A binder for this site on a Prevotellaceae protein-tyrosine-phosphatase had to handle two kinds of chemistry at once. The surface consisted mostly of loops, with exposed hydrophobic side chains lying among arginines and acidic residues, and covering the former risked burying the latter without partners. All structures and binding effects described here came from computation, so none should be taken as an experimental result.

Target sequence: MFNQKKPSGSTCSLPDGIDYHCHILPGVDDGFQDPEKSLEQLRIYEASGIREVWFTPHIMEDVPNEPEELRRVFEDFKEKYLLDFAQRHPGSQVSGAEGAKPSSATDEEPLQLHLAAENMLDALFERRLKAGNLLPLAEKYLLVETSIFAPPMNFRGLLERIKNKGYTPILAHPERYLYMKKEDYEALKAQGILFQRNLYSLHGQYGERVQKRCRQLLKWQMYDFVGTDLHRLTSAGLNTEG

Starting minibinder, 66 residues: MEELFRELAELRKQLKSEEFKDFIDLLLEVGEAMAKAAEETGDYGDVEPFVRRELKDFRKYKRKNE

Backbone model:
């Protein structure tokens, strides 16, 4: 599931059409603020062959989102999206009434939307992990990040605590952590840690050093997931040439 | 946004550690690349929060190691 790739052609840049990392849920972090822009981004996703989206708003000391509140915001926004989708596809709701449009016309399905979190590995996260107050991805993964300058104290031990709670950590954008050497990445992989690549790292969106590191991690075959990490409206790079 | 990058450049001048200077250079590189990418859409909304968040973590780290 997570490591499937579509053959070449006019294909989505996200393997399997799934975005595992984005900040499109409006008004909860430094990502999208305007729900109308969030809807516009989801329409772009529909047109780009993306079928499934994991909203991963920040949870960290500076953005101390509560899982219960995020669930409420998510359900409200999901309802708004589904209404928007239905208005754009009125034919898809018509049961085969006599004289009505053919059932095959404009049969499209909305994106599958899910809620998780991007967890900074900080003191708040440690408290939320101990309390079991989390938003896991697919009920078994925790998407986590660290500062680009340095890992938290006892980084490997904290990752082991996550595993002891029954979750598998996904380290977000490891190409951003230039303080790591190859053996550091190897040790993380050997510990069972999964890696999520930012789609746009290869495009230079985060600079040449991050771009180069991303190419190295790809060469070393260390990535498990791809996500956009989108914070703003964009249509670029969501489809491969093909 | 130019004010933020000027602030980083000024901070860099005040640092003594080459490792800390290199971090500021990295943060400038990343921030400038993000800003350049944002020119195509006109939405810079995530650049300053990212840079300020990383600066805060850096200052916290620097304080602990003084």

The binder met the target with helices 2 and 3. Each variant was built on the best design so far, called the template. Target residues are labelled as such, and all others belong to the binder.

The first variant combined D22Q in helix 2 with F50Y in helix 3. D22 had formed a salt bridge with target R209, and F50 had rested on target I148. Predicted affinity fell sharply. Q22 found no lasting partner, while Y50 moved to target Y206 and hydrogen-bonded to target R176. The binder shifted, and F23 and L26 lost packing. Either the missing charge or the added hydroxyl could have displaced it.

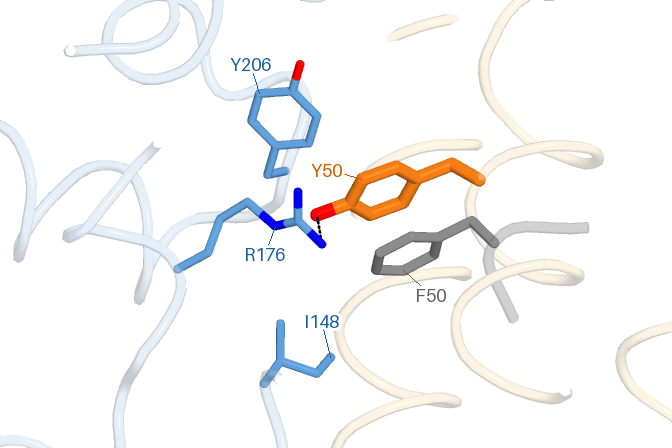
F50Y beside target I148, R176 and Y206, with the old side chain in gray, the new one in orange and target residues in blue. Each close-up shows one of several predicted models, with close polar atoms joined by dashes; some don't hold up in repeat predictions, and the text doesn't count them.

E54Y replaced a helix 3 glutamate that lay against target S147 and I148, hydrogen-bonding to the serine and to the isoleucine's backbone. This variant ranked higher and became the template. Y54 stayed on target I148 and formed a hydrogen bond with target R176, which F50 now touched too. The ring probably suited this spot because it covered a hydrophobic side chain while offering a polar tip to the arginine.

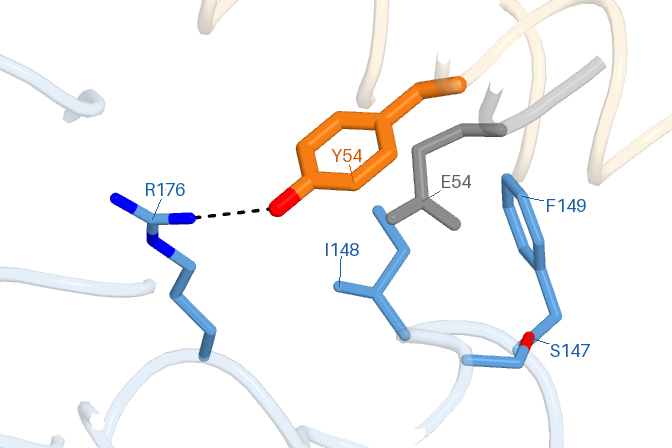
E54Y with target S147, I148, F149 and R176.

D46E and R53I came together in helix 3. D46 had contacted target H231 and R232, while R53 lay on target M60 and paired with target E145, close to the like charge of target R176. Predicted binding was greatly reduced. E46 kept the same neighbours, but I53 touched only target D30. Trading a salt bridge for a hydrocarbon beside an acid was a plausible cost, although the substitutions were not separated.

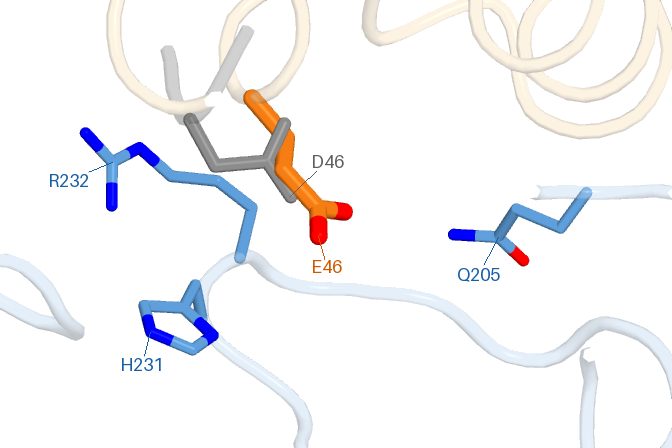
D46E with target Q205, H231 and R232.

D46P changed only that aspartate beside target H231 and R232. The variant ranked lower. Proline kept contact with the arginine alone, and farther along the helix D57 and Y61 came away from target S147 and F149, respectively. Losing the carboxylate or constraining the backbone may have changed how helix 3 sat.

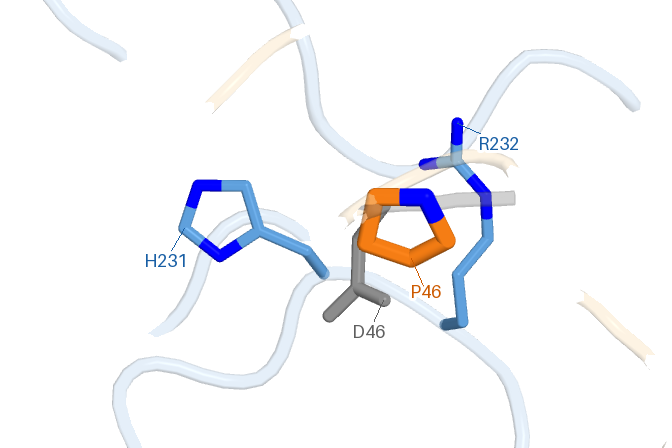
D46P with target H231 and R232.

Next, D46E was combined with F23Y, L26V and A33E in helix 2. F23 had leaned on target F149 and L26 on target L178 and R209, while A33 grazed the target's 204–207 loop and D46 met target H231 and R232. Predicted affinity fell. Y23 kept its partner, E33 paired with target R209, and E46 hydrogen-bonded to target H231 and R232. However, V26 hardly reached the target, and the repositioned binder lost both the D22 salt bridge and the backbone hydrogen bond between M34 and target Q205. The new polar contacts apparently could not make up for unseating helix 2.

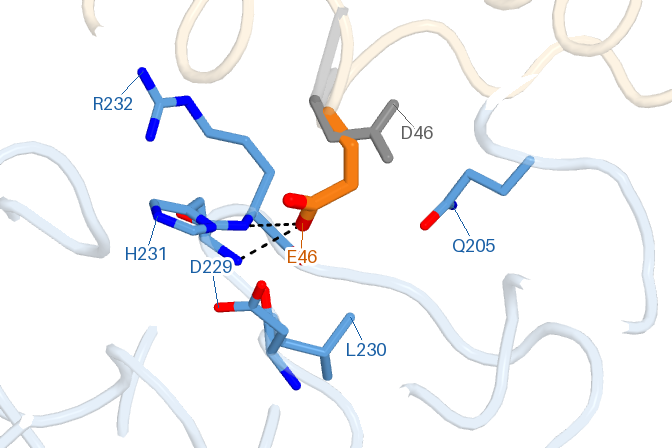
D46E near target Q205, L230, H231 and R232, with the old binder laid onto the new pose.

A9R altered a helix 1 position with no stable target contact, and V30M a helix 2 valine that touched target Y206. Predicted binding improved, and both were carried forward. M30 reached target R176 as well as target Y206, A33 settled onto that tyrosine, and Y54 picked up target F149. Since R9 still had no steady partner, the longer reach of methionine was the likelier explanation, though it was not tested alone.

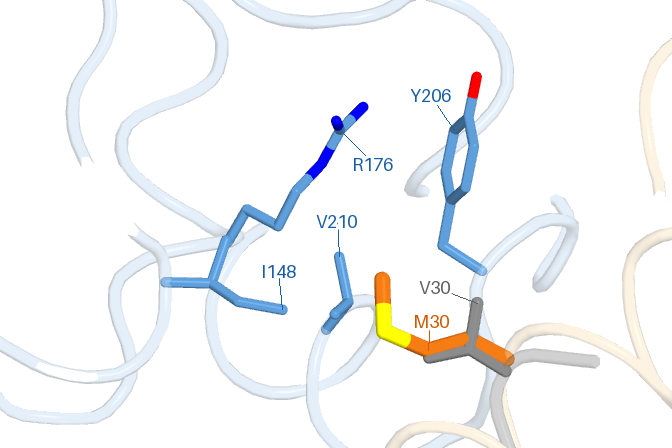
V30M with target I148, R176, Y206 and V210.

A33V and R53P replaced the alanine on target Y206 and the arginine on target M60 and E145. The pair ranked far lower, and the binder could not be placed reliably, leaving no contacts to interpret. Proline within helix 3 could have disrupted its backbone, and valine may have crowded the target loop.

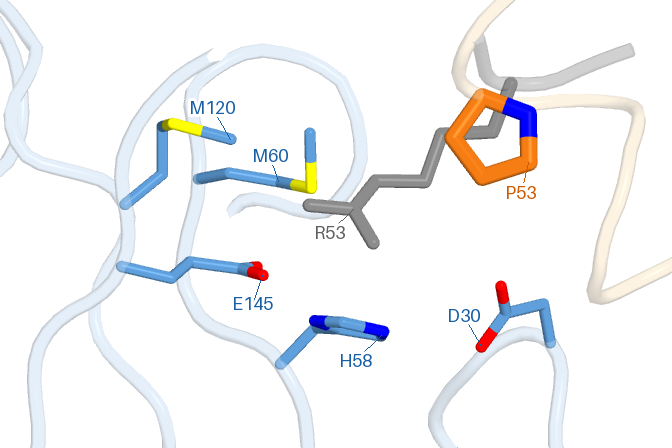
R53P with target D30, H58, M60, M120 and E145.

Another variant carried L26Q, A33K, E40S and D57I. L26 had covered target L178 and R209, and A33 target Y206. E40 in helix 2 had hydrogen-bonded to target T234 and S235, and D57 in helix 3 to target S147. Predicted affinity fell steeply, and no dependable binding geometry emerged. A polar residue at 26 or a long cation at 33 might have spoiled the packing, but no single cause could be assigned.

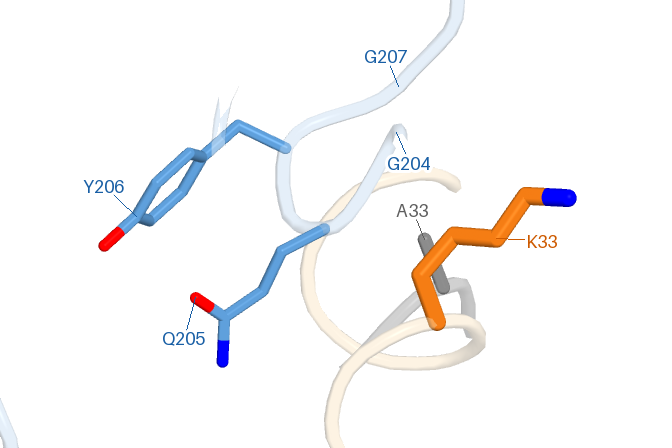
A33K with target G204, Q205, Y206 and G207.

L27R, A38Q and T41Y in helix 2 were tried with Y54W. L27 had touched target F149, A38 target R232, and T41 target L233 and T234, while Y54 spanned target I148, F149 and R176. This set ranked far below the template. Its position on the target was too uncertain for contacts to explain why, although a charge beside the target's phenylalanine and added bulk elsewhere were reasonable suspects.

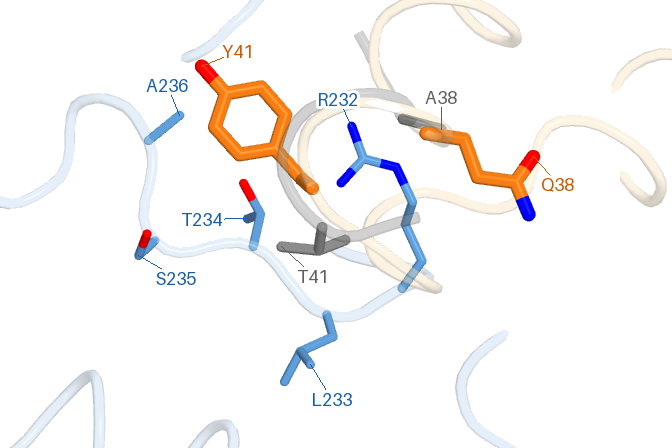
T41Y and A38Q near target R232, L233 and T234, with the variant laid onto the earlier design's pose.

F23M, L26F, P49A and Y54E involved both contact helices. F23 had sat on target F149, L26 on target L178 and R209, and Y54 on target I148, F149 and R176, while P49 only brushed target D30. Predicted affinity rose, and all four entered the template. M23 kept target F149, A49 met target D30, and E54 recovered its original hydrogen bonds. F26 held the leucine's partners and, like M30, added target I148 and V210. This more continuous hydrophobic patch may have driven the gain. Because tyrosine had earlier outranked glutamate at 54, the reversion was not necessarily helpful in itself.

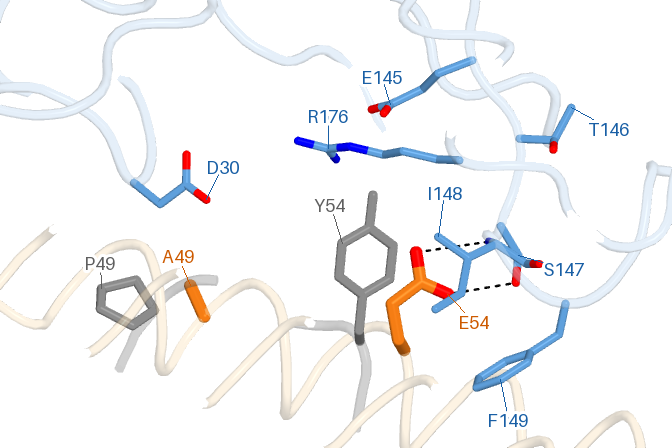
Y54E and P49A with target D30, S147, I148, F149 and R176.

E29D was paired with V47Q. E29 in helix 2 had lain against target G207, hydrogen-bonded to the backbone of target E208 and R209, and formed a salt bridge with that arginine. V47 in helix 3 had scarcely reached target R232. Predicted binding was reduced. D29 retained only the salt bridge, and Q47 had no consistent contact. Aspartate seemed too short to reach the target backbone, though Q47 may also have contributed.

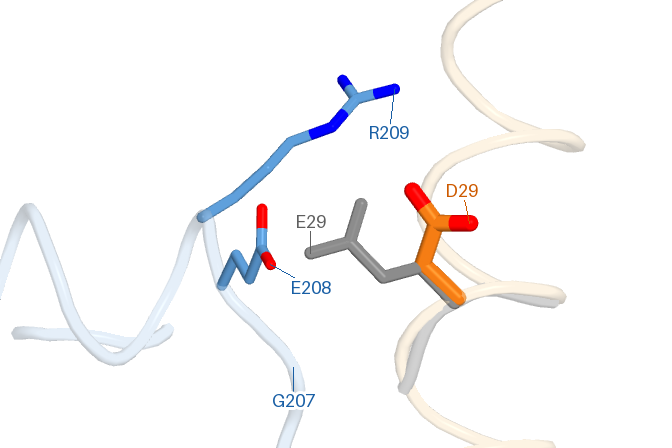
E29D with target G207, E208 and R209.

A33G, M34Y, R53I and D57E followed. A33 and M34 had both rested on target Y206, R53 now paired with target D30 and touched target M60, and D57 adjoined target S147. The variant ranked much lower. Y34 preserved the methionine's contacts, but G33 left the target's tyrosine, I53 lost the salt bridge, and E57 sat near the like charge of target D62. Poorer electrostatics and a helix-weakening glycine could each have played a part.

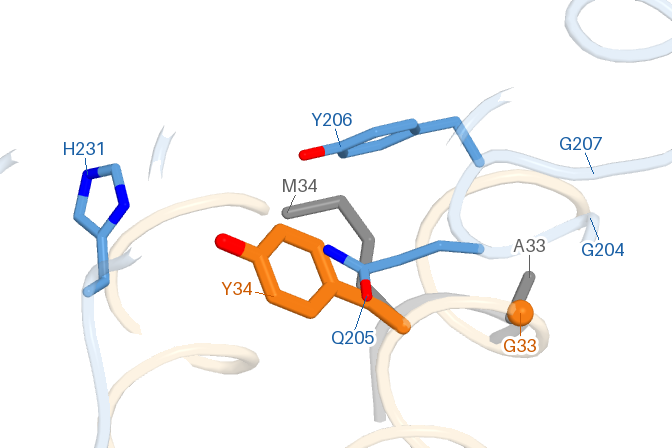
M34Y and A33G with target Q205, Y206, G207 and H231.

F26Y was then combined with E32K, D57A and K60R. F26 had nestled among target I148, L178, R209 and V210, and D57 against target S147, whereas E32 and K60 had no regular partners. Predicted binding was essentially unchanged, so the template stayed. Y26 kept the ring's packing and added a hydrogen bond to the backbone of target R176. A57 made only glancing contact, and K32 and R60 remained free, suggesting that these three positions had some latitude.

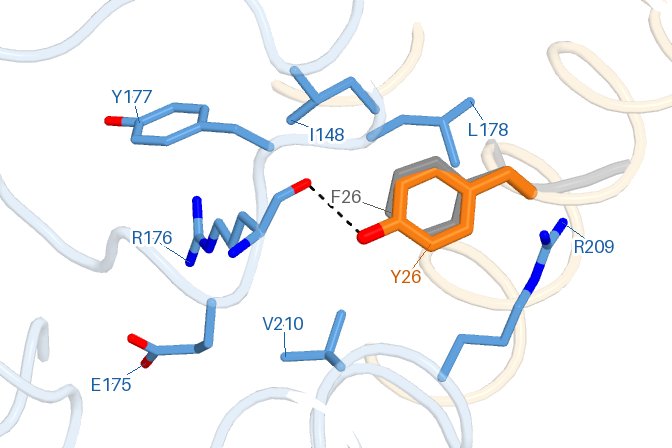
F26Y with target I148, R176, Y177, L178, R209 and V210.

F26Y was also made alone, at the same site among target I148, L178, R209 and V210. It ranked about level with the template and was not retained. The hydrogen bond to the backbone of target R176 appeared again, perhaps only repaying the cost of removing water from the hydroxyl.

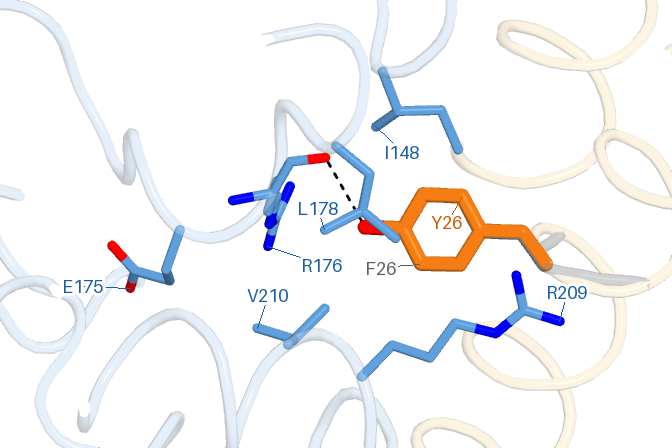
F26Y with target I148, E175, R176, L178, R209 and V210.

A49L enlarged the helix 3 alanine that touched target D30. Predicted affinity held about steady, and alanine was kept. L49 additionally reached target M60 and V63, while R53 switched its salt bridge from target D30 to target E145. The extra packing brought no evident benefit, and the contacts did not show why.

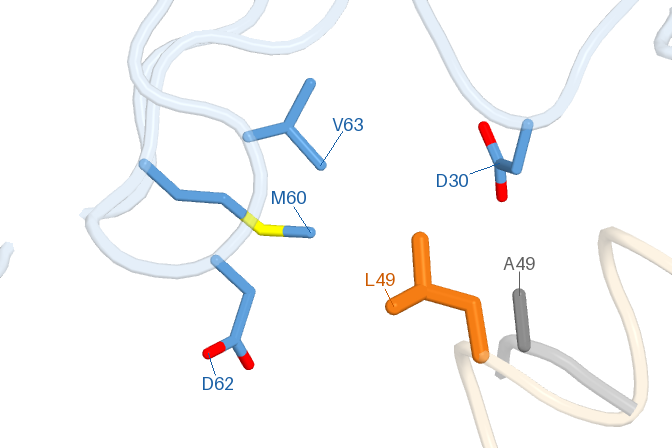
A49L with target D30, M60, D62 and V63.

The best design overall was therefore the template carrying A9R, F23M, L26F, V30M and P49A, with position 54 back at its starting glutamate. It ranked far higher than the start, and its interface was predicted with confidence.

Final sequence: MEELFRELRELRKQLKSEEFKDMIDFLLEMGEAMAKAAEETGDYGDVEAFVRRELKDFRKYKRKNE

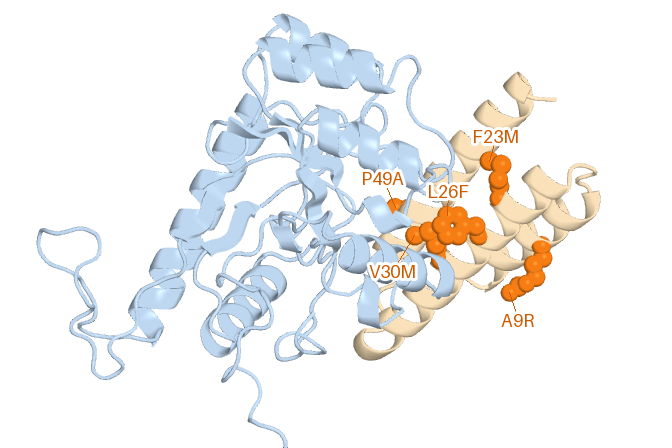
The final complex, with the target in pale blue, the binder in pale orange and side chains that differ from the start as orange spheres.

For this target, the predictions favored a broad hydrophobic face on helix 2. An aromatic ring at 26, either phenylalanine or tyrosine, and methionine at 30 covered target I148, L178, Y206 and V210. M23 and L27, joined by F58 from helix 3, gathered around target F149, while a small alanine at 33 and the backbone of 34 sat against the target's Q205–Y206 loop. Around this core, the preferred designs matched charges: D22 and the long E29 for target R209, D46 for target R232, R53 for target D30 or E145, and K56 for target D62. Position 54 accommodated glutamate or tyrosine, both able to pack and hydrogen-bond, with tyrosine ahead in the only direct comparison.

The predictions disfavored proline at 46, and also variants that removed the charge at 22 or 53, shortened 29, put valine or glutamine at 26, or replaced A33. Apart from the proline at 46, those warnings came from combined substitutions and were less certain individually. Extra bulk at 49 or an extra hydrogen bond at 26 added contacts without improving predicted binding.